Scientist: How does a nanobody grip a site that mixes strand backbone, greasy side chains and charges? The target is a RelE/ParE family toxin from a type II toxin-antitoxin system of a Chloroflexota bacterium.

Target sequence: MSYRLGISSSAEREMRALSKDILQRIHQRISRLQEQPFAAGTRKLAGGSGYRVRVGDYRIIYVVDQADPAVTIVHVRHRREAYR

Starting nanobody, numbered sequentially rather than by an antibody scheme: QVQLVESGGGLVQAGGSLRLSCAVSGRTSNIKAMGWFRQAPGKEREFVATINWSIGLTLYADSVKGRFTISRDTAKNMVFLQMNSLKIEDTALYYCAVGEGGDYYHVNAKRGYDYWGQGTQVTVSS

Colleague: The starting binder's CDR3 pairs with the target strand around L5 and I7, while CDR2 lies against helical residues, including E12, R16 and H27. Nothing here is measured; structures and binding effects alike are model predictions. Each design is compared with the best so far, the reference.

Scientist: What happens to binding with T58N, in CDR2?

Colleague: It likely stays put, so the reference stands. Neither residue contacts the target steadily. Elsewhere, the binder's Y105 loses its hydrogen bond to the target's E12, at no evident cost.

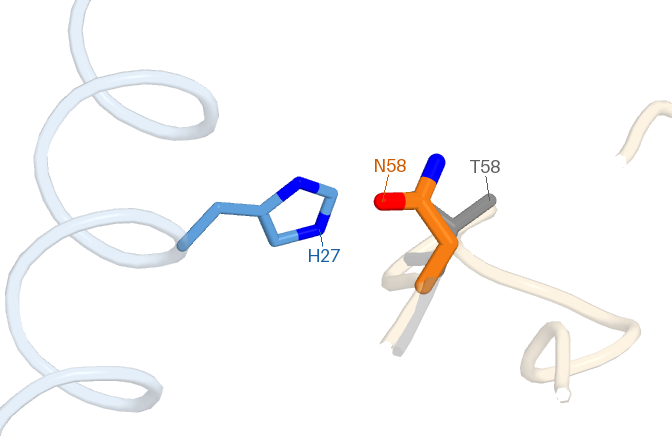
Binder change T58N near target H27, with the old side chain gray, the new orange and target residues blue. These views use one predicted model apiece and draw its polar contacts as dashes; some don't hold up in repeat predictions, and the text doesn't count them.

Scientist: Does combining N52M in CDR2 with Y105I in CDR3 lose affinity?

Colleague: No, the predicted gain is large, and this becomes the reference. Both old side chains hydrogen-bonded to the target's E12. Now methionine packs against target I7 and E12, while isoleucine keeps the backbone pairing with I7. Nonpolar packing may suit this patch better, though neither change earns the credit alone.

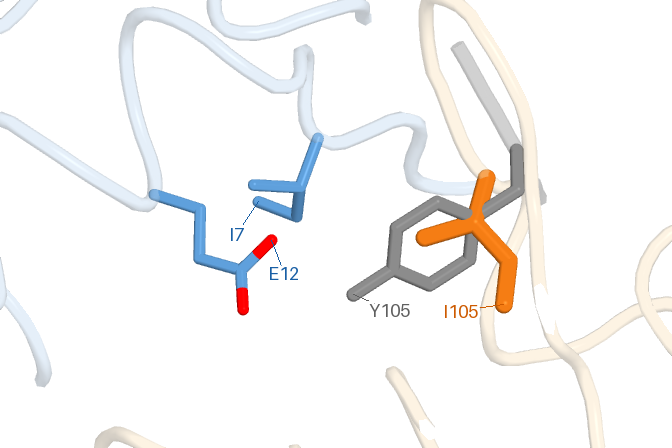
Y105I beside target I7 and E12.

Scientist: How do D103E and A109S, both in CDR3, affect the favourability of binding?

Colleague: It is predicted to be about the same; neither is kept. Glutamate retains the backbone bond to the target's S9 and adds another, and serine rests against target R4 as alanine did. Losses elsewhere, including binder R111's salt bridge to target D68, may offset any gain.

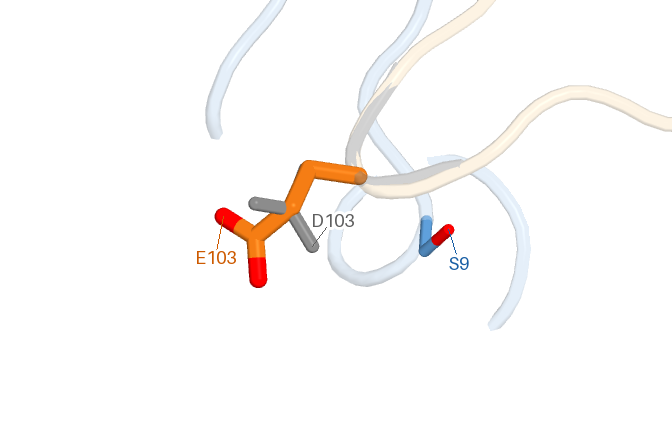
D103E beside target S9.

Scientist: Do S54Q and L57Q, in CDR2, cost us anything?

Colleague: Yes, much predicted binding is lost, so both are dropped. Position 54 gives up its hydrogen bond to the target's E12, merely packing there. Position 57 shifts from target H27 and I30 to L23 and H27. Glutamine may be too long for one site or too polar for the other.

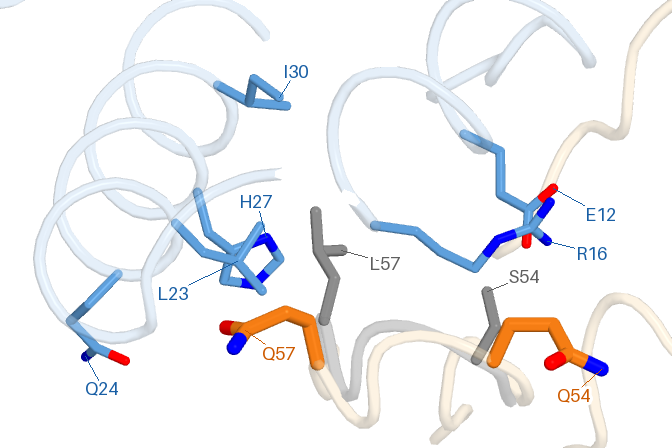
S54Q and L57Q with target E12, R16, H27 and I30.

Scientist: What happens with L59Y in CDR2, plus D103E?

Colleague: Binding likely goes down, and the reference stays. Tyrosine keeps the target's L5 but trades Q34 for H27, and binder K32 loses its salt bridge to target E12. Glutamate again bonds to target S9. Since D103E was tolerated alongside A109S, I suspect the bulky ring, without proof.

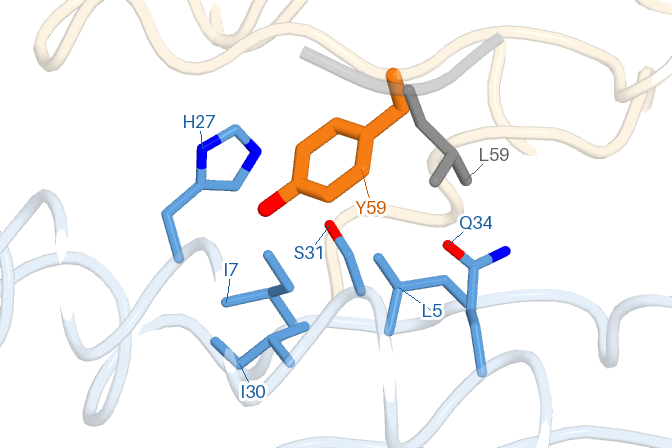
L59Y among target L5, H27 and Q34.

Scientist: Does H106I, in CDR3, lose affinity?

Colleague: No, it gains predicted affinity and becomes the reference. Both residues only graze the target's R4, L5 and G6, so contacts don't explain it. Isoleucine's beta-branching favours extended backbone, which may steady the pairing on either side.

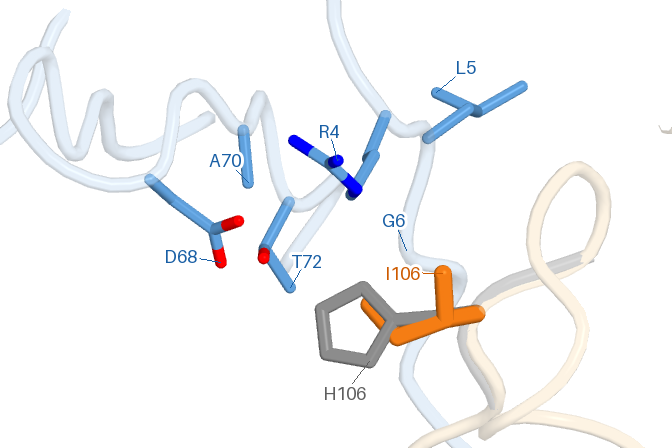
H106I near target R4, L5 and G6.

Scientist: How is favourability affected by K32R in CDR1 with V107L in CDR3?

Colleague: It is essentially unaffected in the model, so neither is adopted. Arginine keeps the salt bridge to the target's E12 and moves its hydrogen bond from S9 to I7's backbone. Leucine keeps valine's pairing and packing with target L5 and also reaches I7. Both preserve the original chemistry.

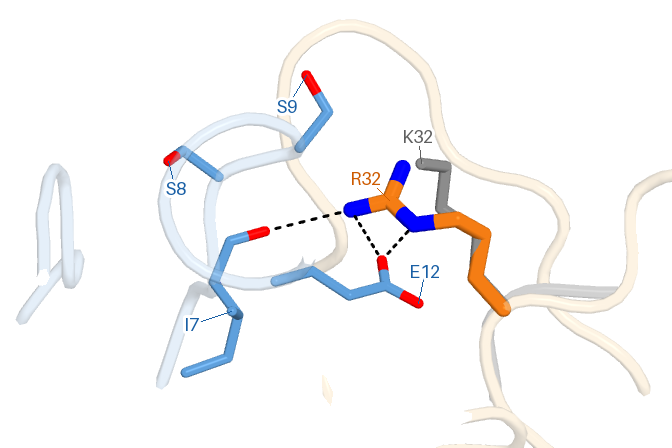
K32R with target I7, S9 and E12.

Scientist: Do I105Y and I106V, in CDR3, cost us binding?

Colleague: Yes, a large loss is predicted, and both are discarded. The restored tyrosine packs against the target's I7 and E12 and hydrogen-bonds to E12, while valine brushes the strand as isoleucine did. Added contacts need not mean a better design.

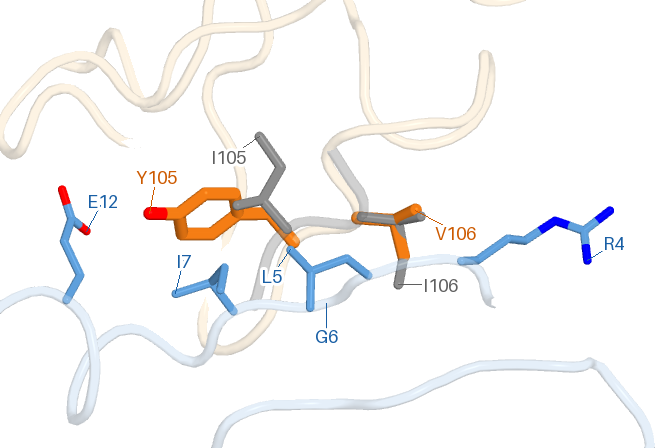
I105Y and I106V along target R4 to I7, with E12.

Scientist: What happens with K32R alone?

Colleague: Binding likely stays put, and lysine remains. Arginine again swaps the target's S9 for I7's backbone while holding E12, so either positive side chain seems to serve.

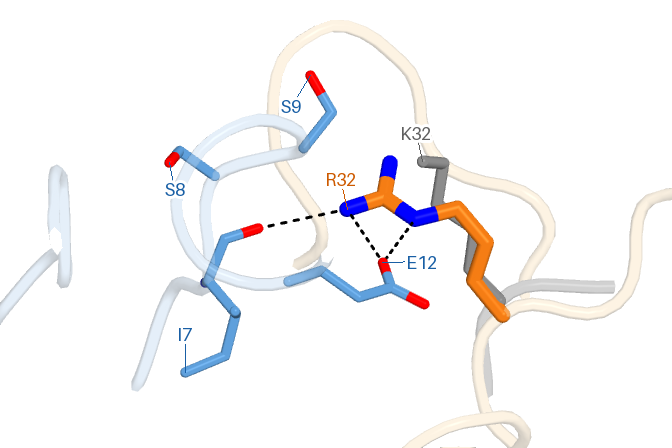
K32R near target I7, S9 and E12.

Scientist: Does V107Y lose affinity?

Colleague: Yes, the predicted loss is large, so valine stays. Backbone pairing survives, but side-chain packing moves from the target's L5 to I7. Binder L57 and L59 also lose target I30 and Q34, respectively, suggesting that the ring displaces CDR2.

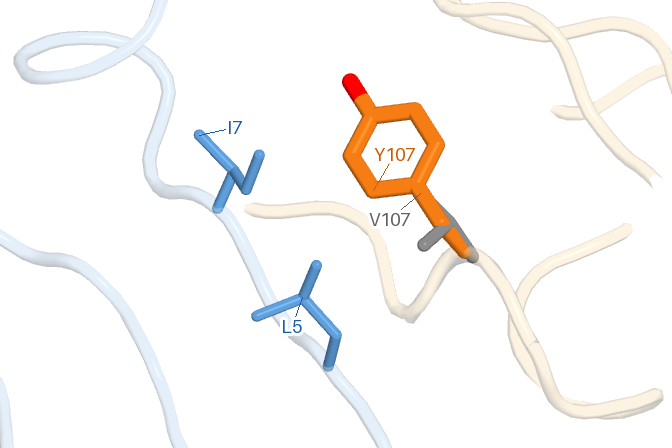
V107Y with target L5 and I7.

Scientist: How does I106K affect favourability?

Colleague: It goes down sharply in the prediction, and isoleucine stays. Lysine replaces glancing contacts with a salt bridge to the target's D68, while binder S54 stops packing against target R16. The bridge perhaps cannot repay desolvating a charge and losing a strand-favouring residue.

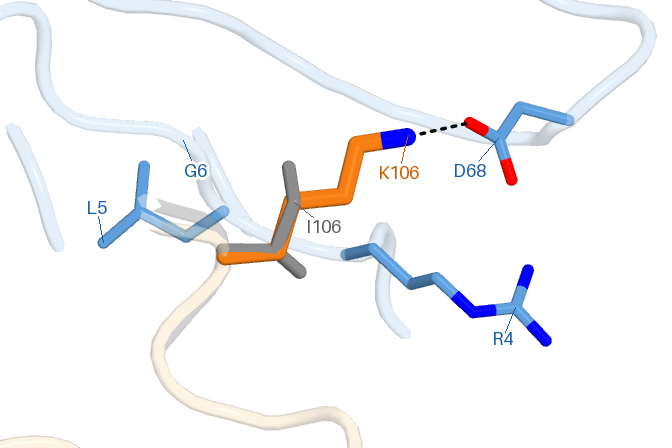
I106K with target R4 and D68.

Scientist: Does pairing T58S with V107Y cost us anything?

Colleague: Yes, modelled binding falls steeply; neither is kept. Position 58 gains a backbone hydrogen bond to the target's H27, but tyrosine again leaves target L5 for I7, and the same CDR2 contacts vanish. V107Y alone sufficed for a large loss, and serine doesn't rescue it.

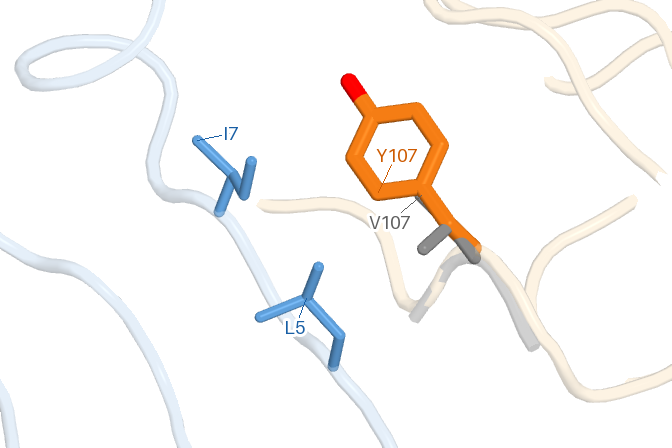
V107Y beside target L5 and I7.

Scientist: What happens with I106P?

Colleague: Binding likely drops a long way, so the reference holds. Proline still grazes the target's L5 and G6, but binder Y104 slips from target S8 to G6, and the R111 bridge to target D68 disappears. Proline's constrained backbone probably distorts the paired segment.

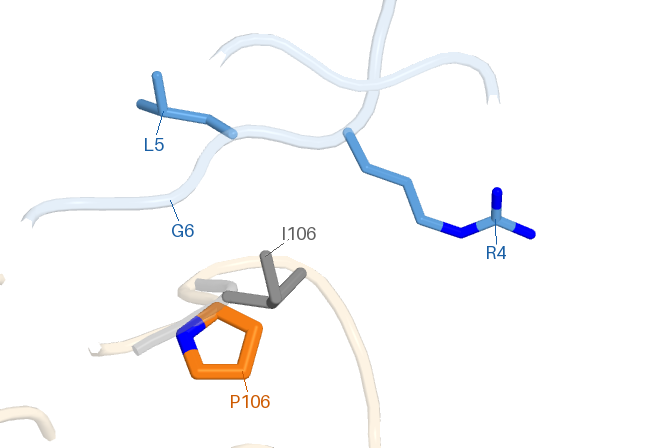
I106P near target R4, L5 and G6.

Scientist: Does combining Y104N and V107K, in CDR3, lose affinity?

Colleague: Yes, it is predicted to fare far worse and is dropped. Tyrosine lay against the target's S8 and valine against L5, but the variant has no reliable placement, so its contacts are unknown. A charge beside greasy L5 is a plausible cause.

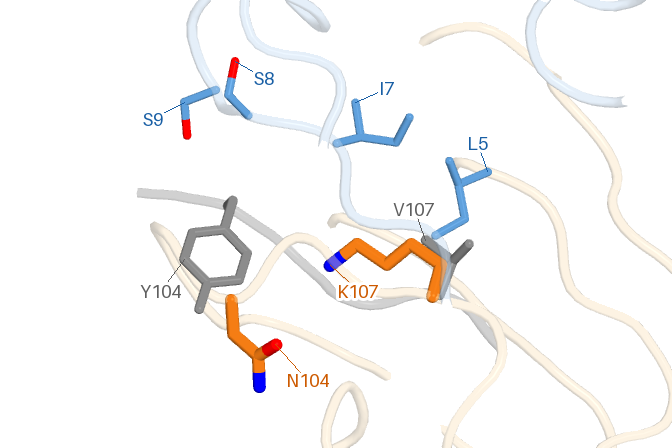
Y104N and V107K laid onto the earlier design's pose, near target L5 and S8.

Scientist: How does N108F, in CDR3, affect favourability?

Colleague: Predicted favourability falls greatly, and asparagine stays. Its amide hydrogen-bonds to the target's backbone at Y3 and L5, which a phenyl ring cannot do. That may be the cause, though the variant's position on the target is too uncertain to read.

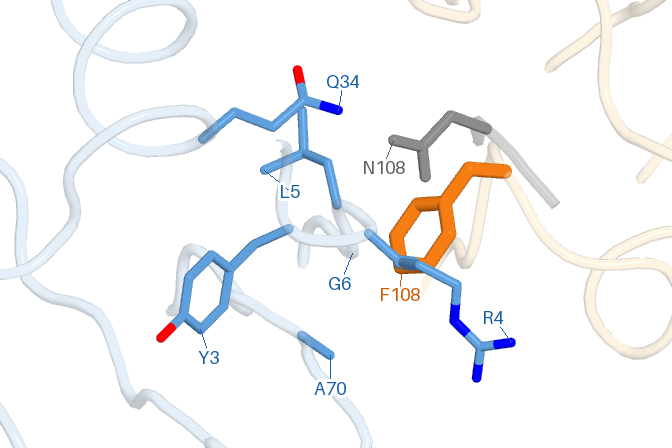
N108F near target Y3, R4 and L5.

Scientist: Does I106V alone cost us anything?

Colleague: No, predicted binding holds, and the reference is unchanged. Valine is also beta-branched and skims the same target residues. That implicates I105Y in the earlier pair's loss, despite its hydrogen bond.

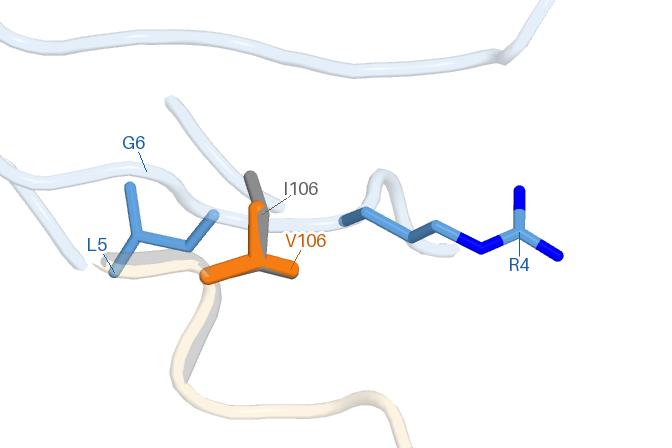
I106V near target R4, L5 and G6.

Scientist: What happens with Y104Q?

Colleague: Binding likely stays put, and tyrosine remains. Packing against the target's S8 gives way to faint contacts, so the ring seems dispensable. This points toward V107K in the earlier pair, although asparagine at 104 is untested alone.

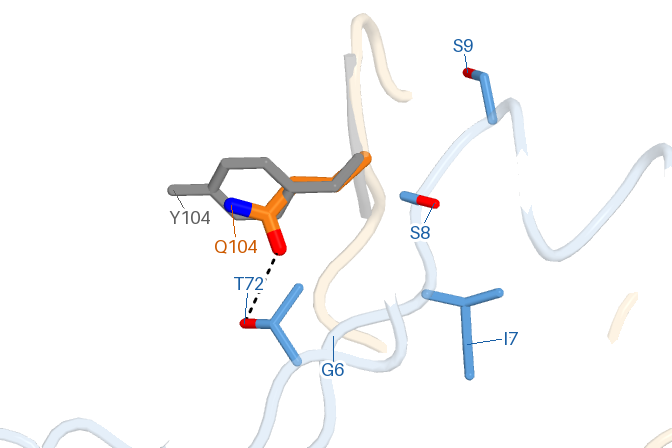
Y104Q near target S8, S9 and T72.

Scientist: Does K32R with T58K lose affinity?

Colleague: No, predicted affinity is preserved; neither is adopted. Arginine holds the bridge to the target's E12, and lysine at 58, like threonine, finds no steady partner.

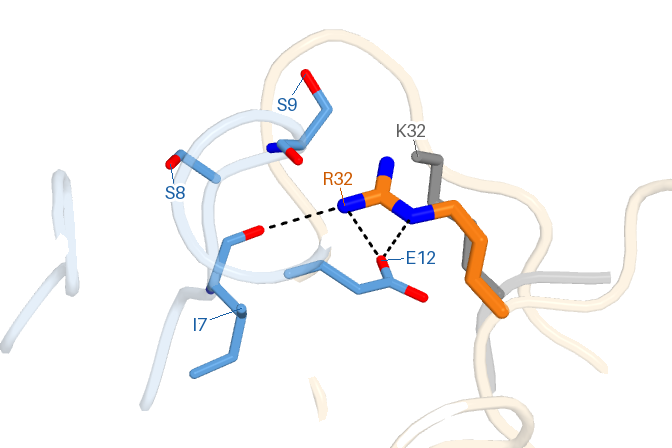
K32R with target I7, S9 and E12.

Scientist: Which design is best overall?

Colleague: The one carrying N52M, Y105I and H106I. It is predicted to bind far better than the start, with a confidently modelled interface.

Final sequence: QVQLVESGGGLVQAGGSLRLSCAVSGRTSNIKAMGWFRQAPGKEREFVATIMWSIGLTLYADSVKGRFTISRDTAKNMVFLQMNSLKIEDTALYYCAVGEGGDYIIVNAKRGYDYWGQGTQVTVSS

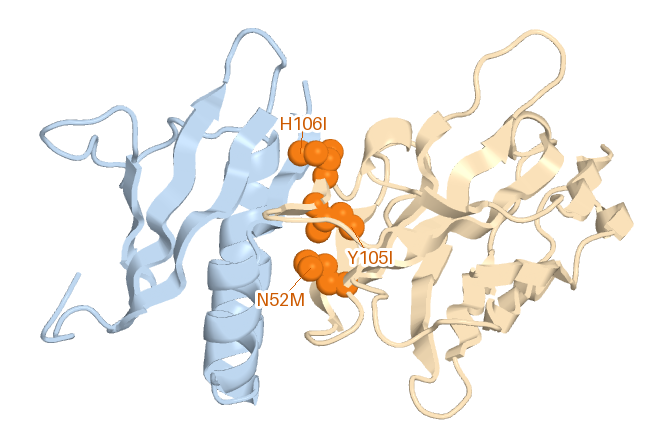
The final complex, target pale blue and binder pale orange, with side chains that differ from the start as orange spheres.

Scientist: What does this target want from a binder?

Colleague: The predictions favour CDR3 backbone pairing with the target's L5, I7 and S9. On the binder, that goes with isoleucine at 105, isoleucine or valine at 106, a modest aliphatic side chain at 107 and asparagine at 108. Around the target's E12, they favour a positive residue at binder 32, with methionine at 52 and serine at 54. Leucines at 57 and 59 cover the target's I30 and L5, though their replacements come only in pairs. Binder 58, 103, 104 and 109 tolerate some variation.

They disfavour aromatic rings at 105, 107 and 108, lysine or proline at 106, and probably charge at 107. An extra hydrogen bond or salt bridge is no guarantee of better predicted binding.